The target is a DUF4440 domain-containing protein from Burkholderiales (possibly one domain of it), and the starting binder is a nanobody, numbered sequentially along the chain shown.

Target sequence: MAEPLQNVTALPSDLLAAMQARRQALLQMDLERIAPLLDESLRYTHSNGACEDKAGYLAALRRGDYRYHAIDEQPVQAWPLGDGFWTTGEVRMQAIVHGRERHMHNRFLGVWRRTPTGLCLAAYCATPLAAR

Starting nanobody: QVQLQESGGGLVQAGGSLRLSCAASGRTFSTLNLGWYRQAPGKERELVATINSKGYPAYADSVRGRFTIARDNAKNTVYLQMNSLNPEDTAVYYCNARQLSENWSNAPTYWGQGTQVTVSS

Modelled complex:
């Protein structure tokens, strides 16, 4: 087995659309669009190690703990996982986090589960890439 | 390119009010995220309030309930109404604009030059 399943240009279109919908909803703070993209079993681990379920994650966004101004996800790879996917890649972000400016560069791992309404994020973990 | 010009700062007694204005020129104002930050001498610049392109505001805990951010897209202006001022609010207040981006190389941030607010006891 010589090659990964796909890269950014070969990723399934429904996965790309779900990932883009999530980025756009976060940039606009559109909780009505964020919530249906999250699985009920969500475990979301931020790069500082804080972990939230779906209700906790949405509450943190509603409080204004995270305000994103730029979210650039590249590169991205995806692998089949049943009828869904797991993803890995890098993300660069400009955000206000707990009232402070942050420029973040993380490696992420995400799990997207297929549901009757589409792909939903079921797990997410971010690890900071080496700071300089 | 966006240029930002603050006005409305000054000296005010504790308990008083001021309204800051920030006029923007350049790119389409209605698509920007706007905000107010402040910096007292010897302290880090801190967020005061933001308002996104859809009009959703957010506030730092220290000002919630006392300050109101608003935007007027017809006048390309963002406002900060500051009520019940106390001496800890003394700072230079900066207007901020950010273009939302999915592309890191094109994620510009713009700042005004600042306006001084001084609250005397």

Nothing here was measured at the bench: the structures are computed models, and every effect on binding is a prediction.

The first mutant carried three replacements: Y56->N in CDR2, plus R98->K and E102->M in CDR3. In the parent, the binder's Y56 only grazed the target's Q28 and M29. R98 hydrogen-bonded and packed against H69 and formed a salt bridge with E101, while E102 packed on R23 and Q24, with a salt bridge to R23 and a hydrogen bond to Q24. The calculation saw no real difference, so the parent stayed. K98 kept the salt bridge to E101 but lost the hydrogen bond to H69, and M102 still packed on R23. Probably the retained charge at 98 and the long side chain at 102 preserved enough, though three changes at once can't be separated.

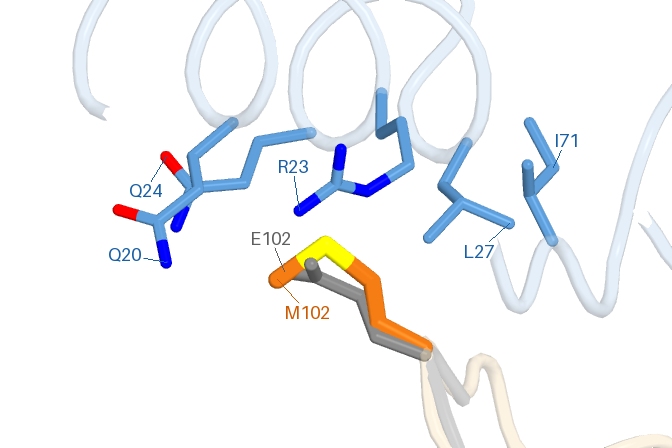
Close-up of E102->M, with the old side chain in gray, the new one in orange and the target's residues, including R23, Q24 and L27, in blue. Only one of the repeated predictions is pictured each time, with dashes for its possible hydrogen bonds; some don't hold up in repeat predictions, and the text doesn't count them.

Next came a single replacement in CDR3, W104->I. The binder's W104 lay across the target's A70, D72, R92, M93, Q94 and H103, and its backbone hydrogen-bonded to D72. This mutant was predicted to bind far better, and it became the new parent. I104 kept the backbone hydrogen bond and still packed on D72, R92, M93 and Q94, but gave up A70 and H103. A compact greasy side chain may simply suit this strand surface better than a bulky aromatic one; the contact list, which got shorter, doesn't explain so large a gain.

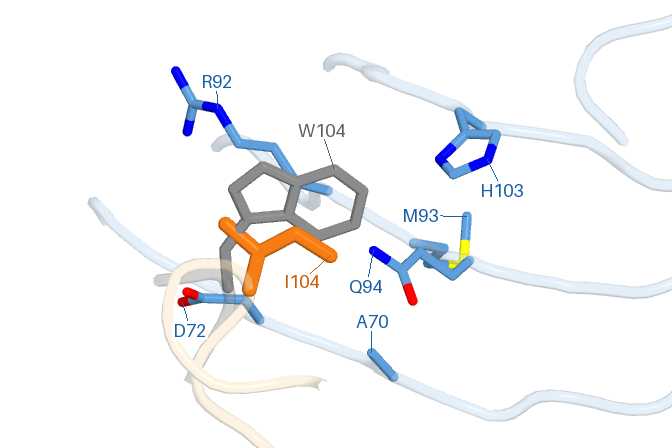
Close-up of W104->I beside the target's A70, D72, R92, M93, Q94 and H103.

With I104 in place, the following mutant had E102->D. The parent's E102 was still packed on R23 and Q24 of the target helix, salt-bridged to R23 and hydrogen-bonded to Q24. The result was a predicted loss, and the parent was kept. D102 held on to the Q24 hydrogen bond, but everything involving R23 was gone. Aspartate has the same charge as glutamate on a shorter side chain, so reach is the likely problem.

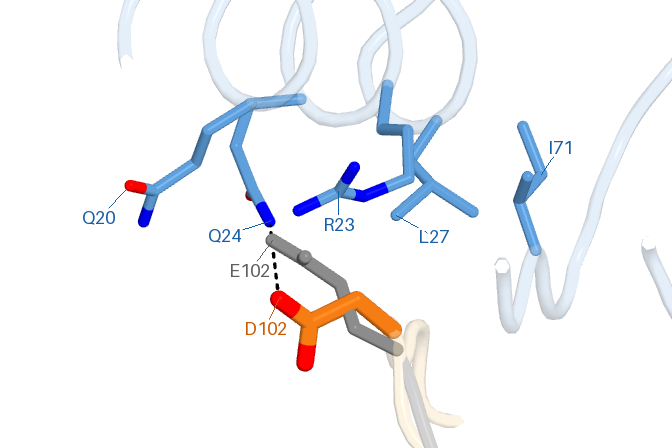
Close-up of E102->D facing the target's Q20, R23, Q24, L27 and I71.

L100->S was tried alone, also in CDR3. L100 packed on the target's L27, Q28 and H69. In the prediction this mutant came out level with the parent, which therefore stayed. S100 touched only L27, and the salt bridge between the binder's K54 and the target's D30 disappeared as well. Since the loss of that greasy contact cost nothing noticeable, leucine was probably contributing little here.

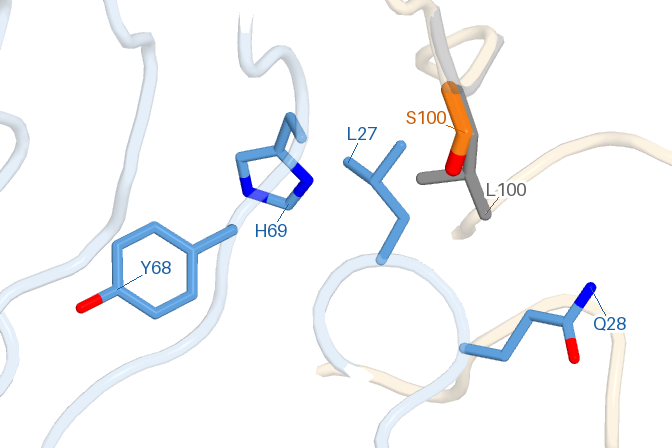
Close-up of L100->S near the target's L27, Q28, Y68 and H69.

Position 102 came up again with E102->K, which swaps a negative charge for a positive one at the spot that paired with the target's R23. The modelled interaction got much weaker, and the parent was retained. K102 merely brushed Q24, L27, I71 and D72. Elsewhere, Y37 lost its hydrogen bond to E101 and I104 lost its backbone bond to D72, while Y37 gained packing on I96 and Y56 on D30. Repulsion between lysine and R23, both positive, is the plain explanation.

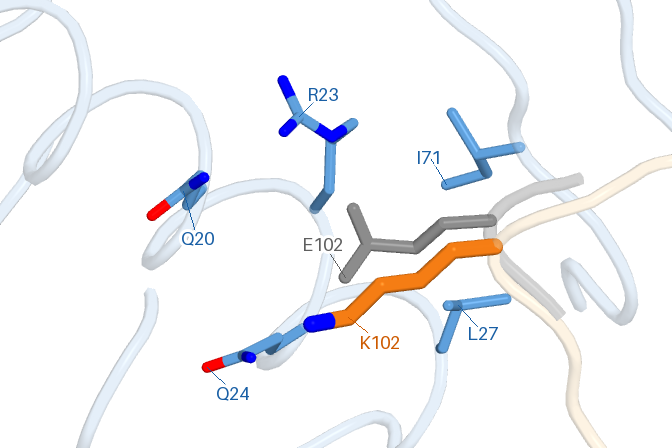
Close-up of E102->K with the target's Q20, R23, Q24, L27 and I71.

Another triple mutant combined Y56->E in CDR2 with Q99->P and N106->L in CDR3. Y56 packed on the target's M29, Q99 made slight contact with H69, and N106 had no steady partner. The calculation disfavored the combination, so it was not carried forward. The backbone of E56 now hydrogen-bonded to R67, P99 still made only slight contact with H69, and L106 touched nothing steadily; N52 lost its side-chain hydrogen bond to the backbone of Q28. Proline stiffens a loop and may have hurt, but nothing here isolates it from the other two changes.

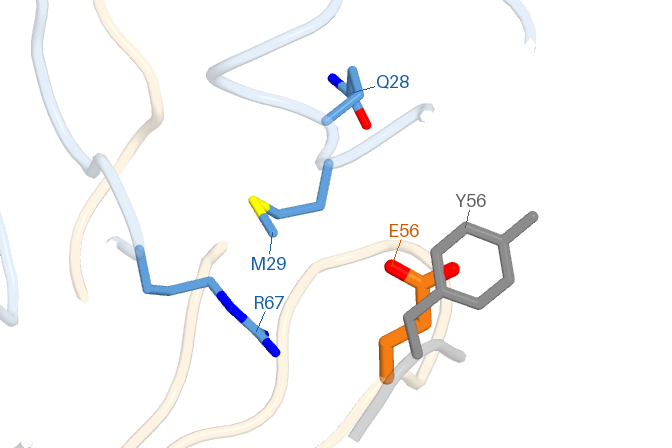
Close-up of Y56->E near the target's Q28, M29 and R67.

I104->D then put an acid where the isoleucine had been packing on the target's D72, R92, M93 and Q94 and hydrogen-bonding to D72 through its backbone. This was predicted to bind worse than the parent, which stayed. D104 had only light contact with A70, I71 and D72. Neighbouring CDR3 residues shifted their contacts: S101 reached A70, E102 moved from packing on R23 to packing on L27, and N103 formed a backbone-to-backbone hydrogen bond with I71. The likely cost is a charged group replacing a greasy one, close to an acid of the same sign.

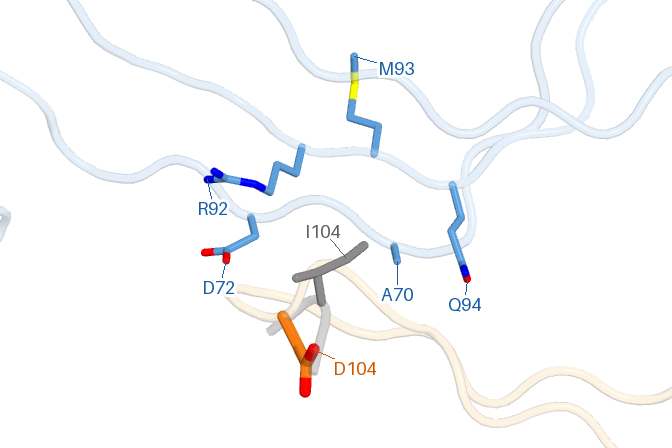
Close-up of I104->D beside the target's A70, D72, R92, M93 and Q94.

Y56->F was a small change, removing just the hydroxyl from a tyrosine that packed on M29. The outcome was neutral, and the parent didn't change. F56 in fact made more contacts than the tyrosine, packing on M29, R62 and R67 with a backbone hydrogen bond to R67. Since both side chains are large aromatics, near-equal predictions are reasonable; the extra contacts brought no visible benefit.

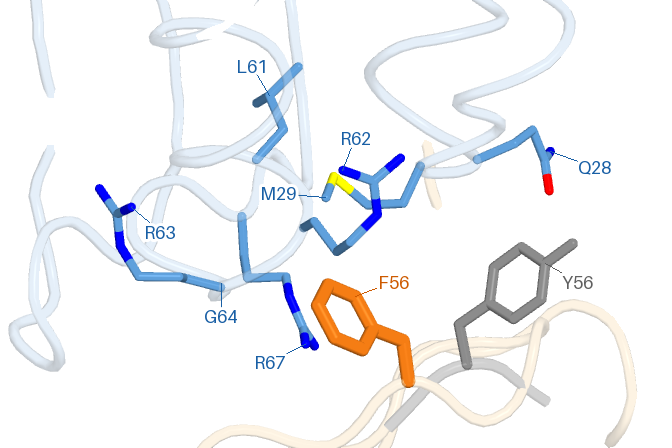
Close-up of Y56->F with target residues including M29, R62, G64 and R67.

The next mutant joined Y56->E and E102->D with T109->P, late in CDR3. The parent's Y56 packed on M29, E102 held R23 and Q24, and T109 had no steady contact with the target. It came out far behind in the prediction, and the parent stayed. The model did not settle on a reliable binding arrangement, so there are no new contacts to read. E102->D had already been disfavored by itself and may have contributed, but the size of this drop can't be assigned to any one replacement.

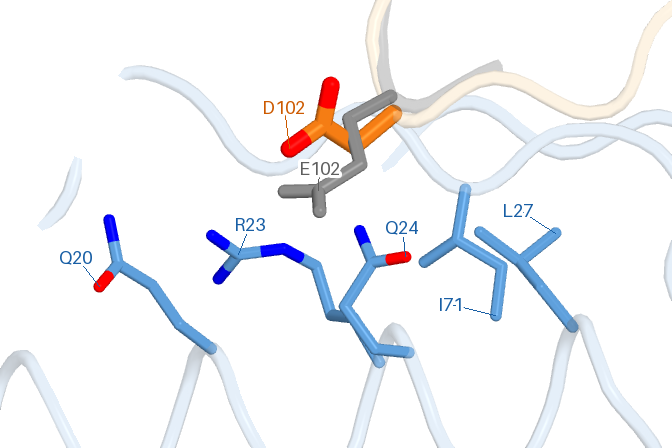
Close-up of E102->D with the target's Q20, R23, Q24, L27 and I71.

R98->Q followed, alone in CDR3. R98 hydrogen-bonded to and packed on the target's H69, and bridged to the acid E101. The mutant was predicted to bind worse, leaving the parent in place. Q98 still packed on H69, but the salt bridge was gone. Around it, Y37 traded its E101 hydrogen bond for packing on I96, L47 let go of I96 and G99, A107 packed on A70, and W111 picked up a hydrogen bond to E101. Glutamine is polar but uncharged, so the missing positive charge opposite E101 is the likeliest cause.

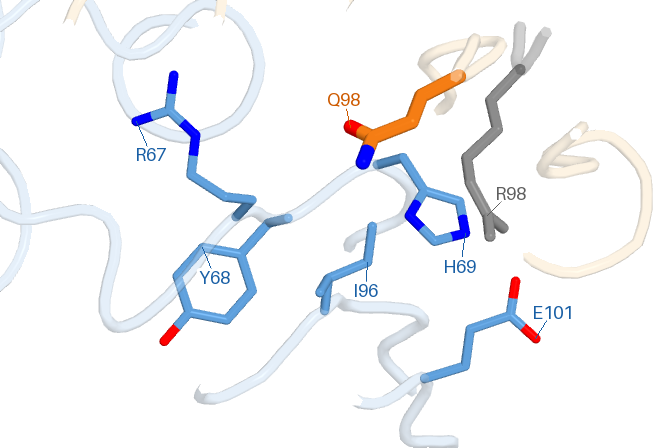
Close-up of R98->Q near the target's R67, Y68, H69, I96 and E101.

Three replacements came together in the next mutant: Y56->E and A58->V in CDR2, and L100->S in CDR3. Y56 packed on M29, A58 lightly touched G64 and R67, and L100 packed on L27, Q28 and H69. The calculation favored this mutant plainly, and it became the parent. E56 made its backbone hydrogen bond to R67, V58 packed on R67, and S100 kept only L27. K54 exchanged its salt bridge with D30 for a hydrogen bond to the backbone of M29, N52 lost its bond to the backbone of Q28, and E102 no longer packed on R23. The larger greasy V58 may have helped by filling space, yet the credit belongs to the set: only L100->S had been seen alone, and it was neutral.

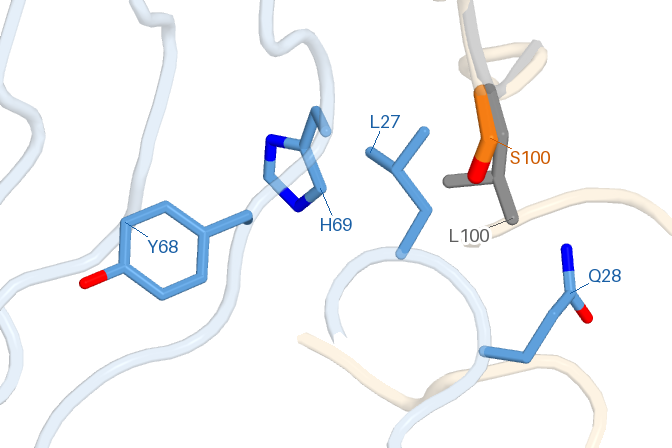
Close-up of L100->S near the target's L27, Q28, Y68 and H69.

From this parent, K54->I and Y59->L in CDR2 were combined with Q99->L in CDR3. K54 hydrogen-bonded to the backbone of the target's M29, Y59 lightly touched G99, and Q99 lightly touched H69. A large predicted loss followed, and the parent remained. No trustworthy placement emerged, so new contacts can't be described. Isoleucine can't make the hydrogen bond that K54's side chain made, which may be part of the problem, but the other two changes are equally suspect.

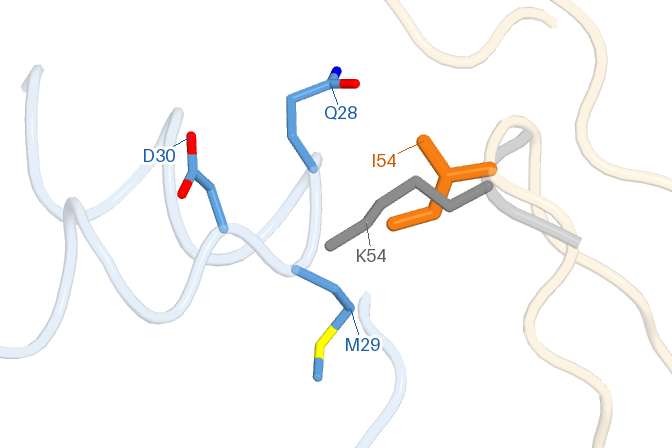
Close-up of K54->I, laid onto the earlier design's pose, with the target's Q28, M29 and D30.

S53->D was a single replacement in CDR2, where S53 made only light contact with the target's Q28. The prediction put this mutant far behind the parent, which was kept. Again the model gave no dependable arrangement at the interface. The parent's contacts don't explain why such a lightly engaged position should matter this much.

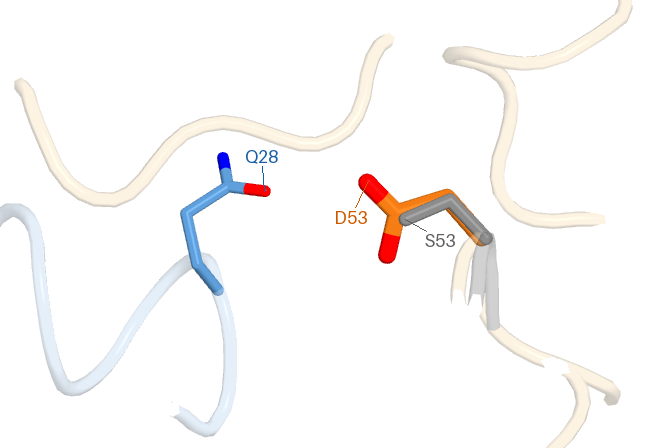
Close-up of S53->D, laid onto the earlier design's pose, beside the target's Q28.

Position 53 changed again in a mutant combining S53->K with S100->D and S105->Y in CDR3. S53 lightly touched Q28, S100 packed on L27, and S105 grazed D72. This combination was strongly disfavored by the calculation, and the parent held. With no reliable pose, the new contacts are unknown. An acid at 100 would sit badly against greasy L27, but that is only one candidate among three replacements.

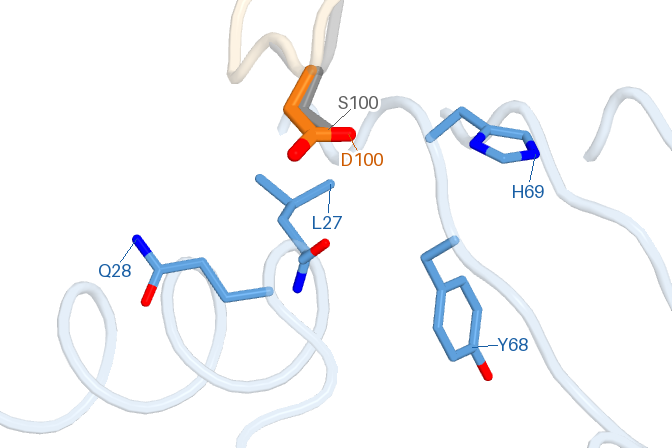
Close-up of S100->D near the target's L27, Q28, Y68 and H69.

T50->S trimmed a methyl group from a CDR2 residue that packed on the target's I96. The modelled interaction got clearly stronger, and this mutant became the parent. S50 only skimmed H69 and I96, while the binder's V58 now packed on I96. The smaller serine may have made room for the valine to take over that greasy contact.

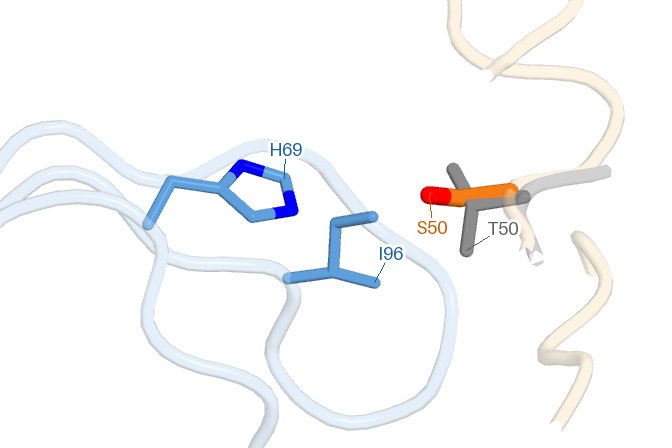
Close-up of T50->S beside the target's H69 and I96.

In CDR1, N33->S replaced an asparagine that packed on the target's H69. Prediction gave essentially a tie, so the parent stayed. S33 only brushed H69. As both are small, uncharged polar residues, and other binder residues also reach H69, this contact is probably a minor one.

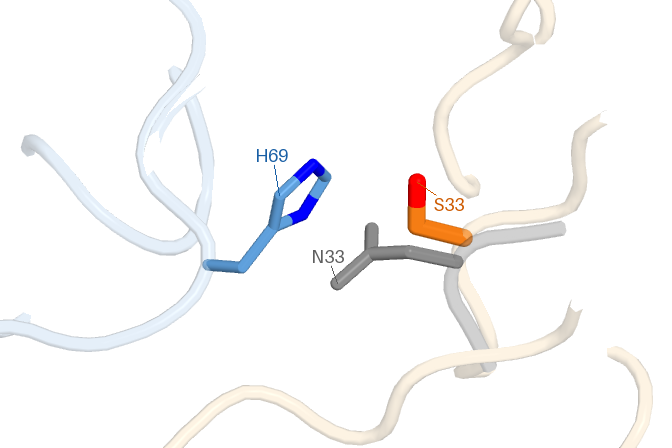
Close-up of N33->S beside the target's H69.

I104->P went back to the CDR3 residue that packed on D72, R92 and Q94 and hydrogen-bonded to D72 through its backbone. The mutant was predicted to bind far worse, and the parent was kept. P104 packed on A70, D72 and Q94, but the backbone bond was missing and the whole pose shifted. Also lost were K54's bond to the backbone of M29, E56's backbone bond to R67 and V58's packing on I96. Proline's rigid backbone probably doesn't fit the loop shape needed here.

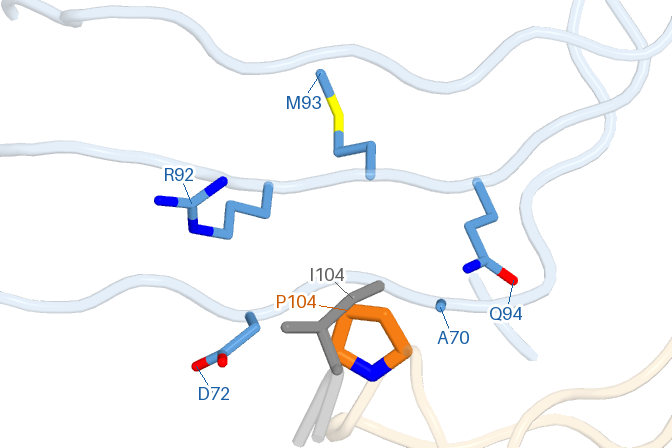
Close-up of I104->P beside the target's A70, D72, R92, M93 and Q94.

The last mutant had E56->R in CDR2, where E56 used its backbone to hydrogen-bond to the target's R67. It fell far behind in the prediction and was not carried forward. R56 kept that backbone bond, and N52 regained its bond to the backbone of Q28, but K54 lost M29 and V58 lost I96. With the backbone bond intact, the side chain is the suspect: arginine brings a positive charge close to R67, which is also positive.

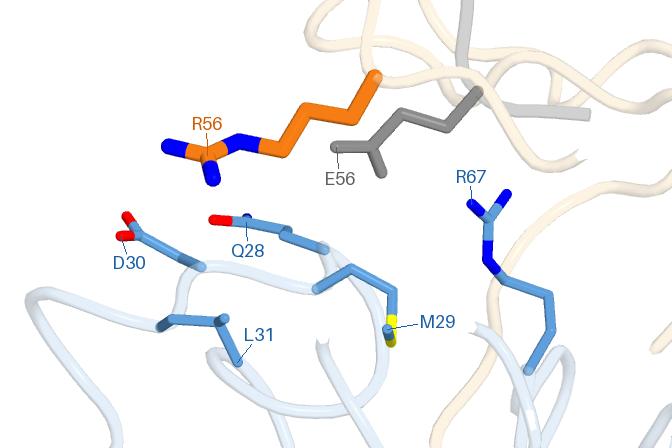
Close-up of E56->R with the target's Q28, M29, D30, L31 and R67.

The overall best is therefore the T50->S mutant, which also carries W104->I, Y56->E, A58->V and L100->S, and is predicted to bind far better than the starting nanobody.

Final nanobody: QVQLQESGGGLVQAGGSLRLSCAASGRTFSTLNLGWYRQAPGKERELVASINSKGEPVYADSVRGRFTIARDNAKNTVYLQMNSLNPEDTAVYYCNARQSSENISNAPTYWGQGTQVTVSS

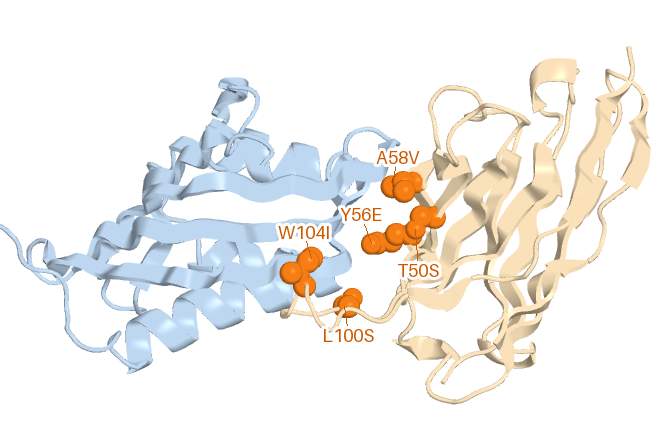
The whole final complex, with the target in pale blue, the binder in pale orange and the side chains that differ from the start as orange spheres.

What the predictions favor for this target is a CDR3 with well-matched charges and one compact greasy residue. At 102, a long side chain that reaches R23 looks best: glutamate served well, aspartate fell short, lysine was much worse, and methionine was tolerated only within a neutral triple. At 98, a positive charge facing E101 is favored, as glutamine lost ground. At 104, isoleucine beat tryptophan, aspartate and proline, so a medium-sized greasy residue that leaves the backbone free to bond to D72 is the model's choice. Position 100 is forgiving, with serine as good as leucine, though aspartate appeared in a failed combination.

In CDR2, a small residue at 50 alongside valine at 58 appears to suit I96, although valine was never tested alone. At 56, glutamate sits in the best design but also appeared in two disfavored combinations, so its own value is unsettled; arginine there is best avoided. Serine at 53 is worth leaving alone, and lysine at 54 is probably worth keeping, with the doubt that it was only replaced alongside other changes. Above all, the predictions warn against placing positive charge near R23 or R67, or an acid beside D72.